User: Which surface does this minibinder cover on its target, a nucleotidyltransferase family protein from Methylobacterium currus?

Target: MRHEDDRGGAAAADEAETAAALAQFTSDARRHYGARLLDLYLFGSRARGDARPDSDADVAVILADGAWRIIDEARVLADLSYDRLIEDGLDIQAHPVSQSAWNDPALHPNPALVRAMRRDARLIEGARRRNFGSGPRRPWPRPGSCSRQAARTARSAAPTPPPSRPCG

Starting binder: MEEKRKEAERAKIKLLMLMSLFFSWMKYEEENADDDDDNDDDFIENIRYFITLIEEELEEYIELEKEAEQ

Modelled complex:
């Protein structure tokens, strides 16, 4: 009798509760992994917007490359998921994925799974404290950020000059 | 003794969570595995990998159940 299609109002509250549980899971994972945690992505039905209230939350947990094993991390993540199931009623299916395998699914033991994750992926929270800022703005310096004004109007091939050129 | 029963129940639920993770692997493999046949060996190794994971958690659950019964 516990059908997942209960109420429209319950669906809205469930979405807020789901987001809160995912935020807590992310916080717990960051506490455990520290800088090794790069990103978390929601995928599957909840990322596509066709989930039911009782649907699992499929989460890709992107970890820095290293000498860790998927089985060890899956057990850790299941332990964190247990707390969310007991306290919040959300079943989080957490999949550890190395950064290299996320970027190249052929490096994962289940490449089709990683390709599916990437198709649906919606960022939950990432390790943004590690971003060098080269993503948010032009990494390219704006043309006016340097003051090589003398040659730039006349020389199309003018070499921007050497390091020790005198002011003269 | 109550602590041992709680640990056994936690291990049981974690075992069920890992089994659910295994079925999730199978589901996505089926949905996206319309490529070449090179993945048949990788698919089998993925199954073996998950069985190892499930077996380890099952052994933990069995051991804790034995302790809880004493």
């Amino acid at each position: 009798m516990r059908h997942e299609d209960d109420r429209g109002g319950a669906a809205a509250a469930d979405e807020a509760e789901t987001a809160a549980a995912l935020a807590q899971f992310t916080s717990d994972a960051r506490r455990h992994y520290g800088a090794r945690l790069l990103d978390l992505y929601l995928f599957g039905s909840r990322a596509r917007g066709d989930a039911r209230p009782d649907s699992d939350a499929d989460v890709a947990v992107i970890l820095a490359d290293g000498a860790w094993r998927i089985i060890d991390e899956a057990r850790v993540l299941a332990d964190l998921s247990y707390d969310r199931l007991i306290e919040d009623g959300l079943d989080i299916q957490a999949h550890p994925v190395s950064q290299s395998a996320w970027n190249d699914p052929a490096l994962h033991p289940n490449p089709a799974l990683v390709r599916a994750m990437r198709r649906d992926a919606r960022l939950i929270e990432g390790a943004r404290r590690r971003n060098f800022g080269s993503g948010p703005r032009r990494p390219w310096p704006r043309p006016g950020s340097c003051s090589r004004q003398a040659a730039r109007t006349a020389r199309s091939a003018a070499p921007t000059p050497p390091p020790s050129r005198p002011c003269g | 003794m109550e602590e041992k029963r709680k640990e056994a129940e936690r291990a049981k639920i974690k075992l069920l969570m890992l089994m659910s993770l295994f079925f999730s692997w199978m589901k996505y493999e089926e949905e996206n595995a319309d490529d070449d046949d090179d993945n048949d060996d990788d698919f089998i190794e993925n199954i073996r990998y998950f069985i190892t994971l499930i077996e380890e958690e099952l052994e933990e659950y069995i051991e804790l159940e034995k302790e809880a019964e004493q």

Advisor: Its two helices cover the target's helical stretch from Ile70 to Leu85, a strand bearing Gln93 and His95, and a loop and helix from His108 to Ala116. All structures and outcomes here are computed predictions, untested by experiment.

User: Explain what Trp25 to His, in the binder's first helix, does to binding.

Advisor: It leaves predicted binding about the same. Trp25 rests against the target's His108, Pro109, Asn110 and Leu113. Histidine keeps Leu113 and makes a backbone hydrogen bond with Asn110, while the pose shifts and binder Ser20 bonds to target Gln93, perhaps offsetting the lost packing. The parent sequence, meaning the best design so far, keeps Trp25.

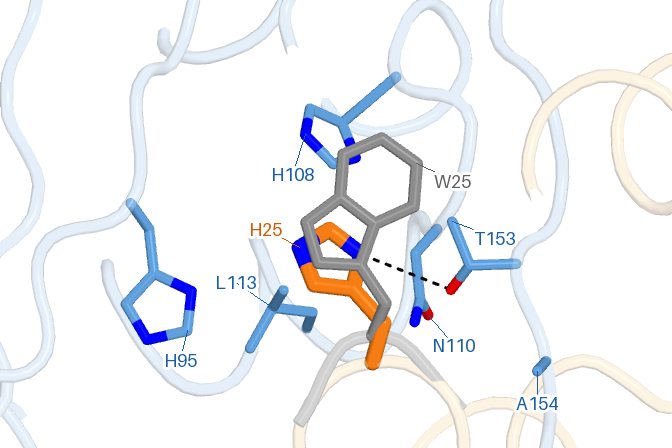
Trp25 to His near target His95, His108, Asn110 and Leu113, with the old side chain gray, the new one orange and target residues blue. Dashes in these pictures mark polar contacts in a single prediction; some don't hold up in repeat predictions, and the text doesn't count them.

User: I'm thinking about Asn39 to Gln, in the second helix. Worth it?

Advisor: Not for binding; no change is expected. Neither amide has a lasting contact with the target, and Asn39 stays.

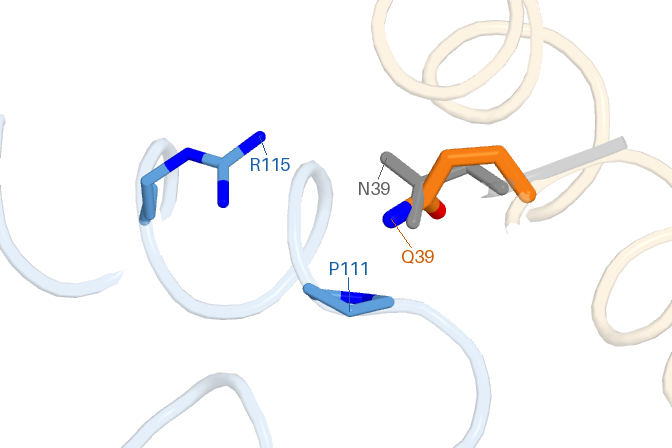
Asn39 to Gln, with target Pro111 and Arg115.

User: Should I expect Arg10 to Ile, in the first helix, to leave binding intact or change it?

Advisor: Change it, much for the worse, in the prediction. Arg10 forms salt bridges with the target's Asp79 and Asp83, bonds to the Asp79 backbone and leans on Tyr82. Isoleucine cannot supply those polar interactions, which may be why this mutant has no reliable placement on the target.

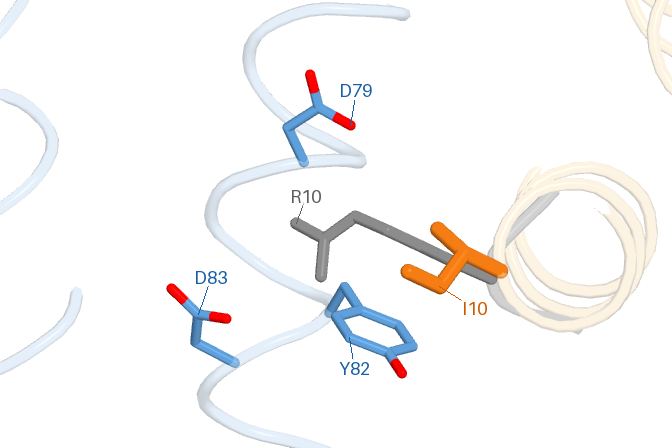
Arg10 to Ile, with target Asp79, Tyr82 and Asp83.

User: If Tyr28 to Leu were made, further along that helix, would binding suffer?

Advisor: Yes, predicted binding suffers greatly. Leucine touches the target's Leu113 and Ala116 as tyrosine does, but binder Trp25 loses target His108 and Pro109. The larger ring may help seat its neighbour.

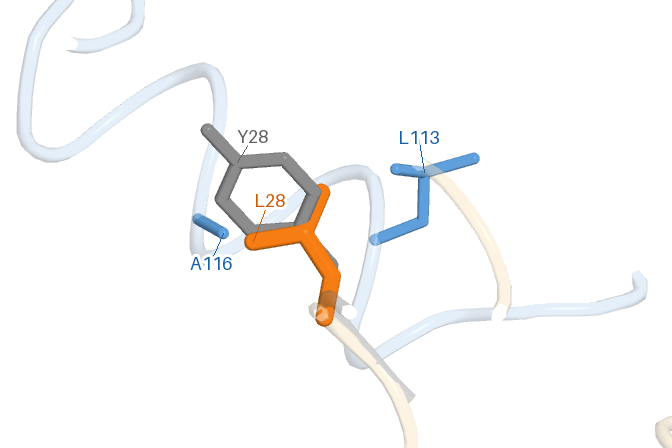
Tyr28 to Leu, with target Leu113 and Ala116.

User: Explain what Tyr49 to Phe does in the second helix.

Advisor: It leaves modelled binding essentially unchanged, so it is not kept. Without the hydroxyl, hydrogen bonds to the target backbone at Ile70 and Ile71 disappear, and the ring only grazes Ile71. A new salt bridge from binder Glu60 to target Arg75 may compensate.

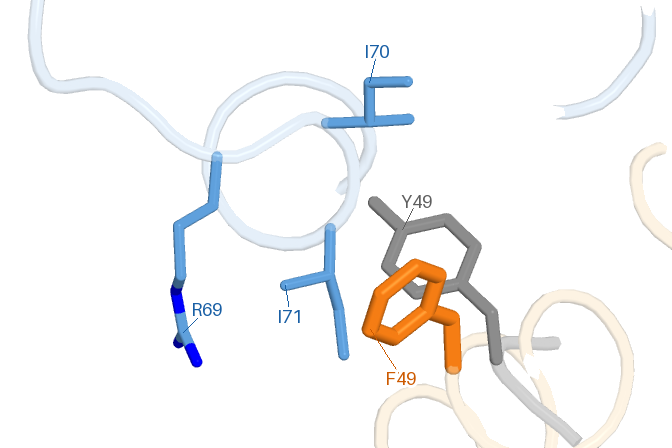
Tyr49 to Phe, with target Arg69, Ile70 and Ile71.

User: Is Met17 to Lys, in the first helix, worth making?

Advisor: Not for binding, which is predicted to stay level. Methionine lies against the target's Ser81, Tyr82 and Leu85. Lysine instead touches Ala78, bonds to Ser81 and the Ile92 backbone, and pairs with Asp91. Polar contacts seem to substitute for hydrophobic ones without net gain, and Met17 stays.

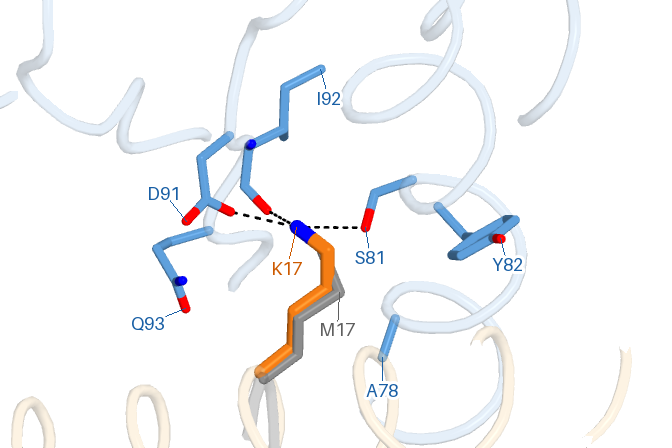
Met17 to Lys, with target Ala78, Ser81, Asp91 and Ile92.

User: Would Leu21 to Ile, one turn along, leave binding intact or change it?

Advisor: Change it, with a large predicted loss. Leu21 sits on the target strand at Gln93 and His95, whereas the mutant has no dependable pose. Isoleucine branches closer to the backbone, so shape probably matters here beyond hydrophobicity.

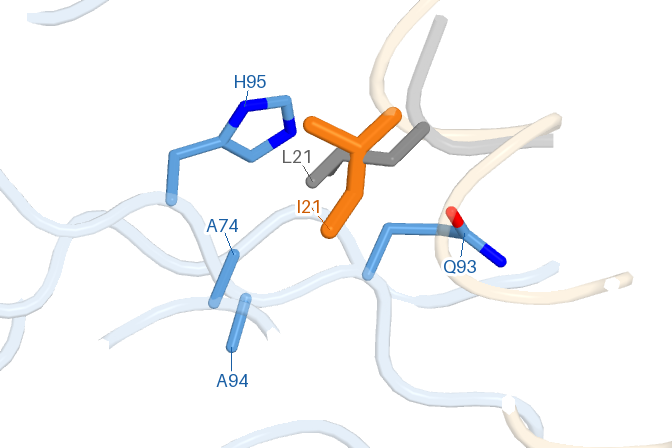
Leu21 to Ile, with target Ala74, Gln93 and His95.

User: With Arg10 to Phe, would binding suffer?

Advisor: Yes, it is expected to. The ring preserves contact with the target's Tyr82 but gives up both aspartate salt bridges and the backbone bond. Together with the isoleucine mutant, this suggests the acidic patch favors a positive charge.

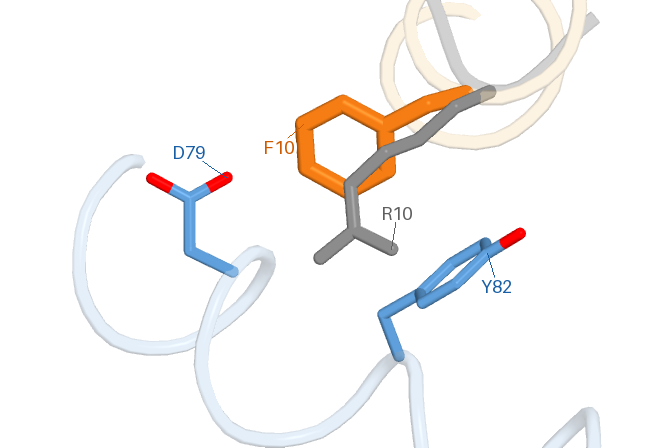
Arg10 to Phe, with target Asp79 and Tyr82.

User: What does Ile13 to Ser, in the first helix, do to binding?

Advisor: It impairs predicted binding. Both residues touch the target's Tyr82, but small, polar serine probably covers the ring less well. Elsewhere, binder Phe50 gains contact with target Ile71, while binder Asn46 loses its bond to the target's Pro109 backbone.

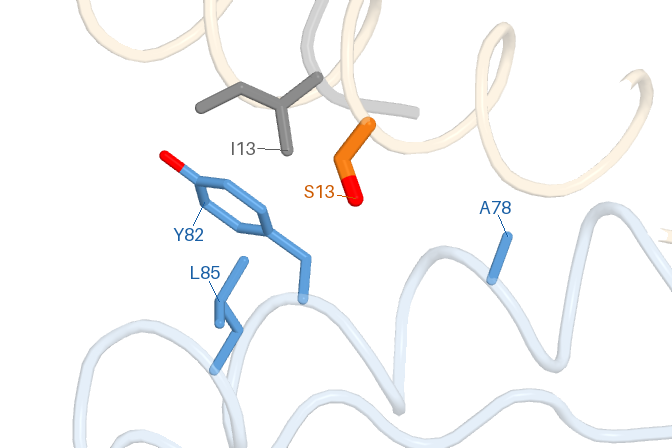
Ile13 to Ser, with target Ala78, Tyr82 and Leu85.

User: I'm considering Tyr28 to Glu. Worth it?

Advisor: Probably not; binding is predicted to fall sharply. Glutamate keeps the target's Leu113 and trades Ala116 for Ala112. Despite some new contacts elsewhere, binder Met17, Leu21 and Trp25 lose target Tyr82, Gln93 and His108, respectively. As with leucine, removing the ring seems to unsettle other packing.

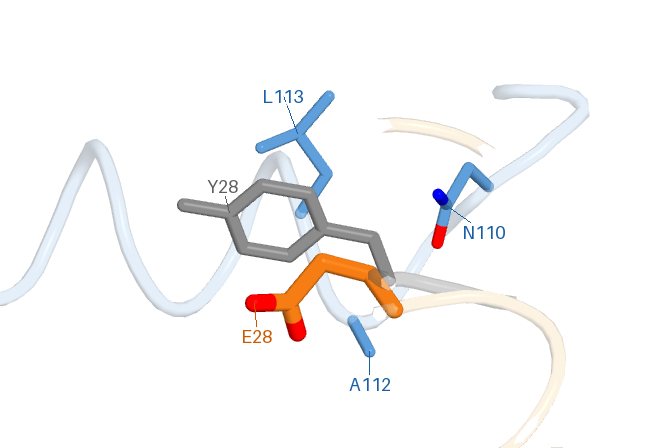
Tyr28 to Glu, with target Asn110, Ala112 and Leu113.

User: Should I expect Ile51 to Glu, in the second helix, to leave binding intact or change it?

Advisor: Change it, for the better, according to the prediction, and this mutant becomes the parent sequence. Neither residue steadily touches the target, so direct contacts do not explain the gain. The pose shifts: binder Ser20 bonds to target Gln93, binder Glu31 meets target Ala112, and binder Asn39 bonds to the target's His108 backbone. Binder Asn46 loses its bond to target Pro109.

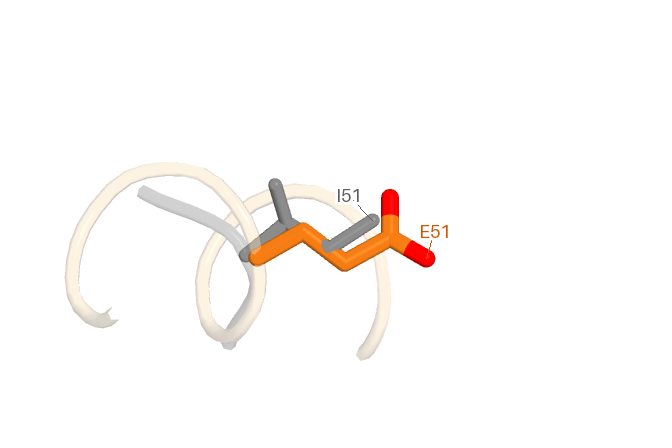
Ile51 to Glu, with no target residue near enough to show.

User: If Lys14 to Val were made in this new parent's first helix, would binding suffer?

Advisor: Yes, the computed loss is large. Lys14 forms a salt bridge with the target's Asp79, while uncharged valine touches Arg75 instead. The bridge from binder Glu56 to target Arg75 also goes, so the disturbance appears to reach the second helix.

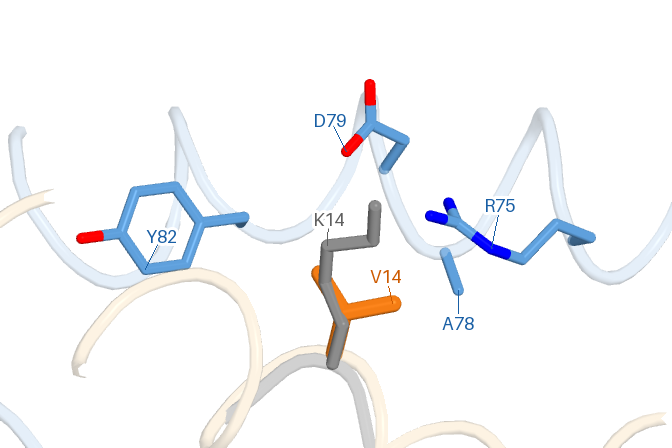
Lys14 to Val, with target Arg75, Ala78 and Asp79.

User: Explain what Glu31 to Ser does, late in the first helix.

Advisor: It weakens predicted binding. Glu31 rests on the target's Ala112, whereas serine only brushes Ala112 and Arg115, probably for lack of reach. Binder Met17 and Tyr49 also lose some packing.

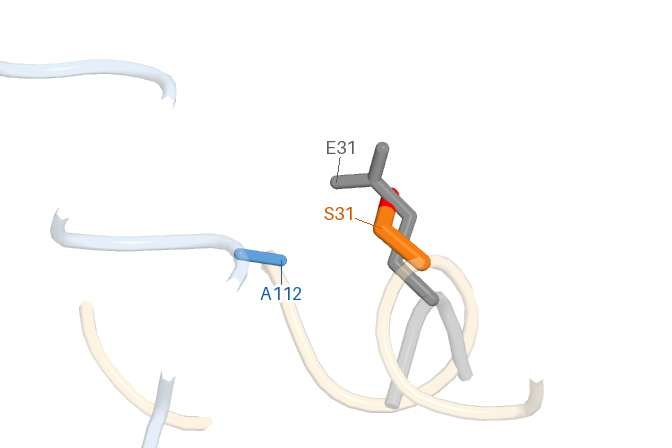
Glu31 to Ser, with target Ala112.

User: How about Tyr49 to Glu? Worth it?

Advisor: Probably, yes. A gain in binding is predicted, and the replacement joins Glu51 in the parent sequence. In the shifted pose, Tyr49 lies against the target's Arg69, Ile71 and Asp72, hydrogen bonding to the last. Glutamate keeps Ile71 and forms a salt bridge with Arg69. That charge pairing, unavailable to tyrosine or phenylalanine, plausibly explains the gain.

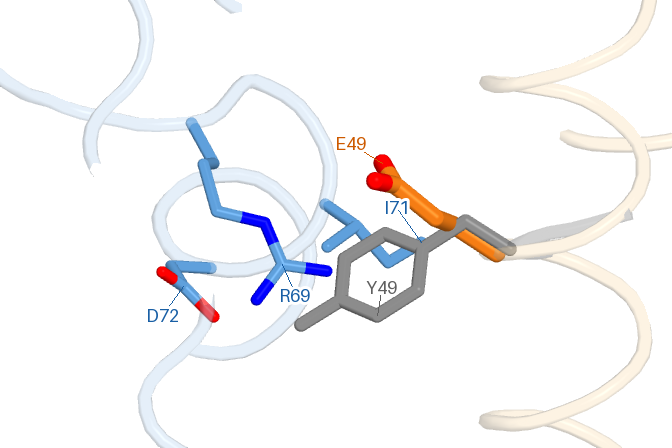
Tyr49 to Glu, with target Arg69, Ile71 and Asp72.

User: Does Lys14 to Ala leave binding intact, or change it?

Advisor: It changes predicted binding for the worse. Alanine has no lasting target contact, and binder Ser20 and Leu21 lose hold of target Gln93. Although lysine sits near the target's like-charged Arg75, both replacements here suggest that its bridge to Asp79 outweighs the repulsion.

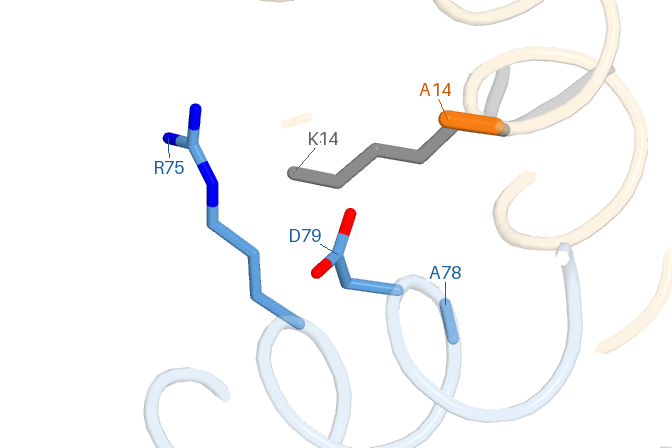
Lys14 to Ala, with target Arg75, Ala78 and Asp79.

User: If Lys6 to Asp were made, early in the first helix, would binding suffer?

Advisor: No, it is expected to hold steady. Neither residue consistently reaches the target, which may be why reversing the charge is tolerated. The parent sequence keeps Lys6.

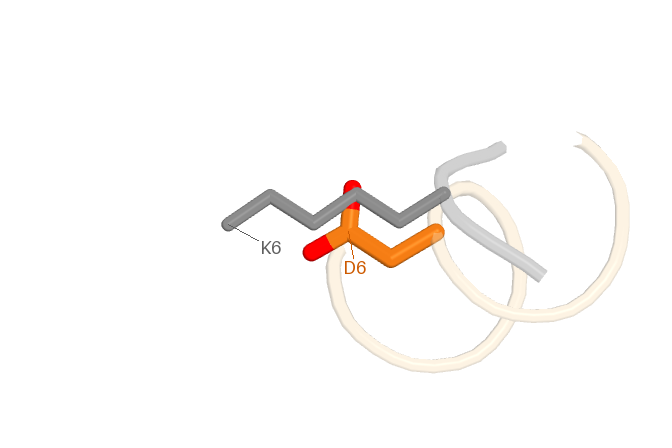
Lys6 to Asp, with no target residue near enough to show.

User: Which design is best overall?

Advisor: The one carrying Ile51 to Glu and Tyr49 to Glu. It is predicted to bind far better than the start, with a confidently modelled interface.

Final binder: MEEKRKEAERAKIKLLMLMSLFFSWMKYEEENADDDDDNDDDFIENIREFETLIEEELEEYIELEKEAEQ

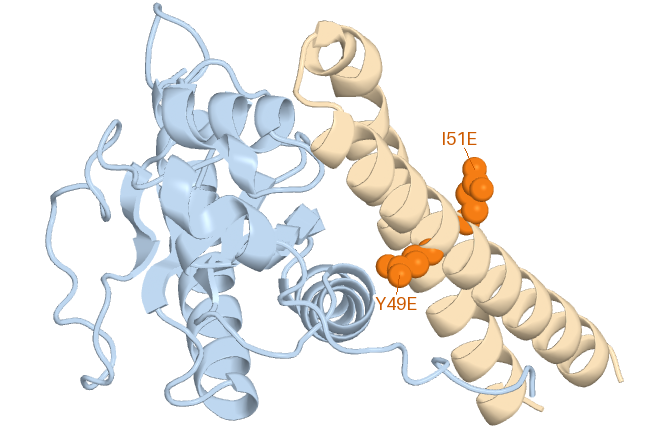
The final complex, with the target pale blue, the binder pale orange, and binder Glu49 and Glu51 as orange spheres.

User: What does this target want from a binder?

Advisor: The predictions favor matched charges around well-fitted packing. On the binder, that means positive Arg10 and Lys14 facing the target's acidic Asp79 and Asp83 patch, and negative Glu49 facing target Arg69. They also favor hydrophobic Ile13 on target Tyr82, leucine at 21 against the strand, an aromatic ring at 28 on target Leu113 and Ala116, and the reach of Glu31 toward target Ala112. Glutamate at 51 seems to help indirectly.

Binder positions 6, 17, 25 and 39 tolerate the one replacement tried at each. The predictions argue against removing the positive charge at 10 or 14, shrinking 13 or 31 to serine, putting isoleucine at 21, or giving up the ring at 28.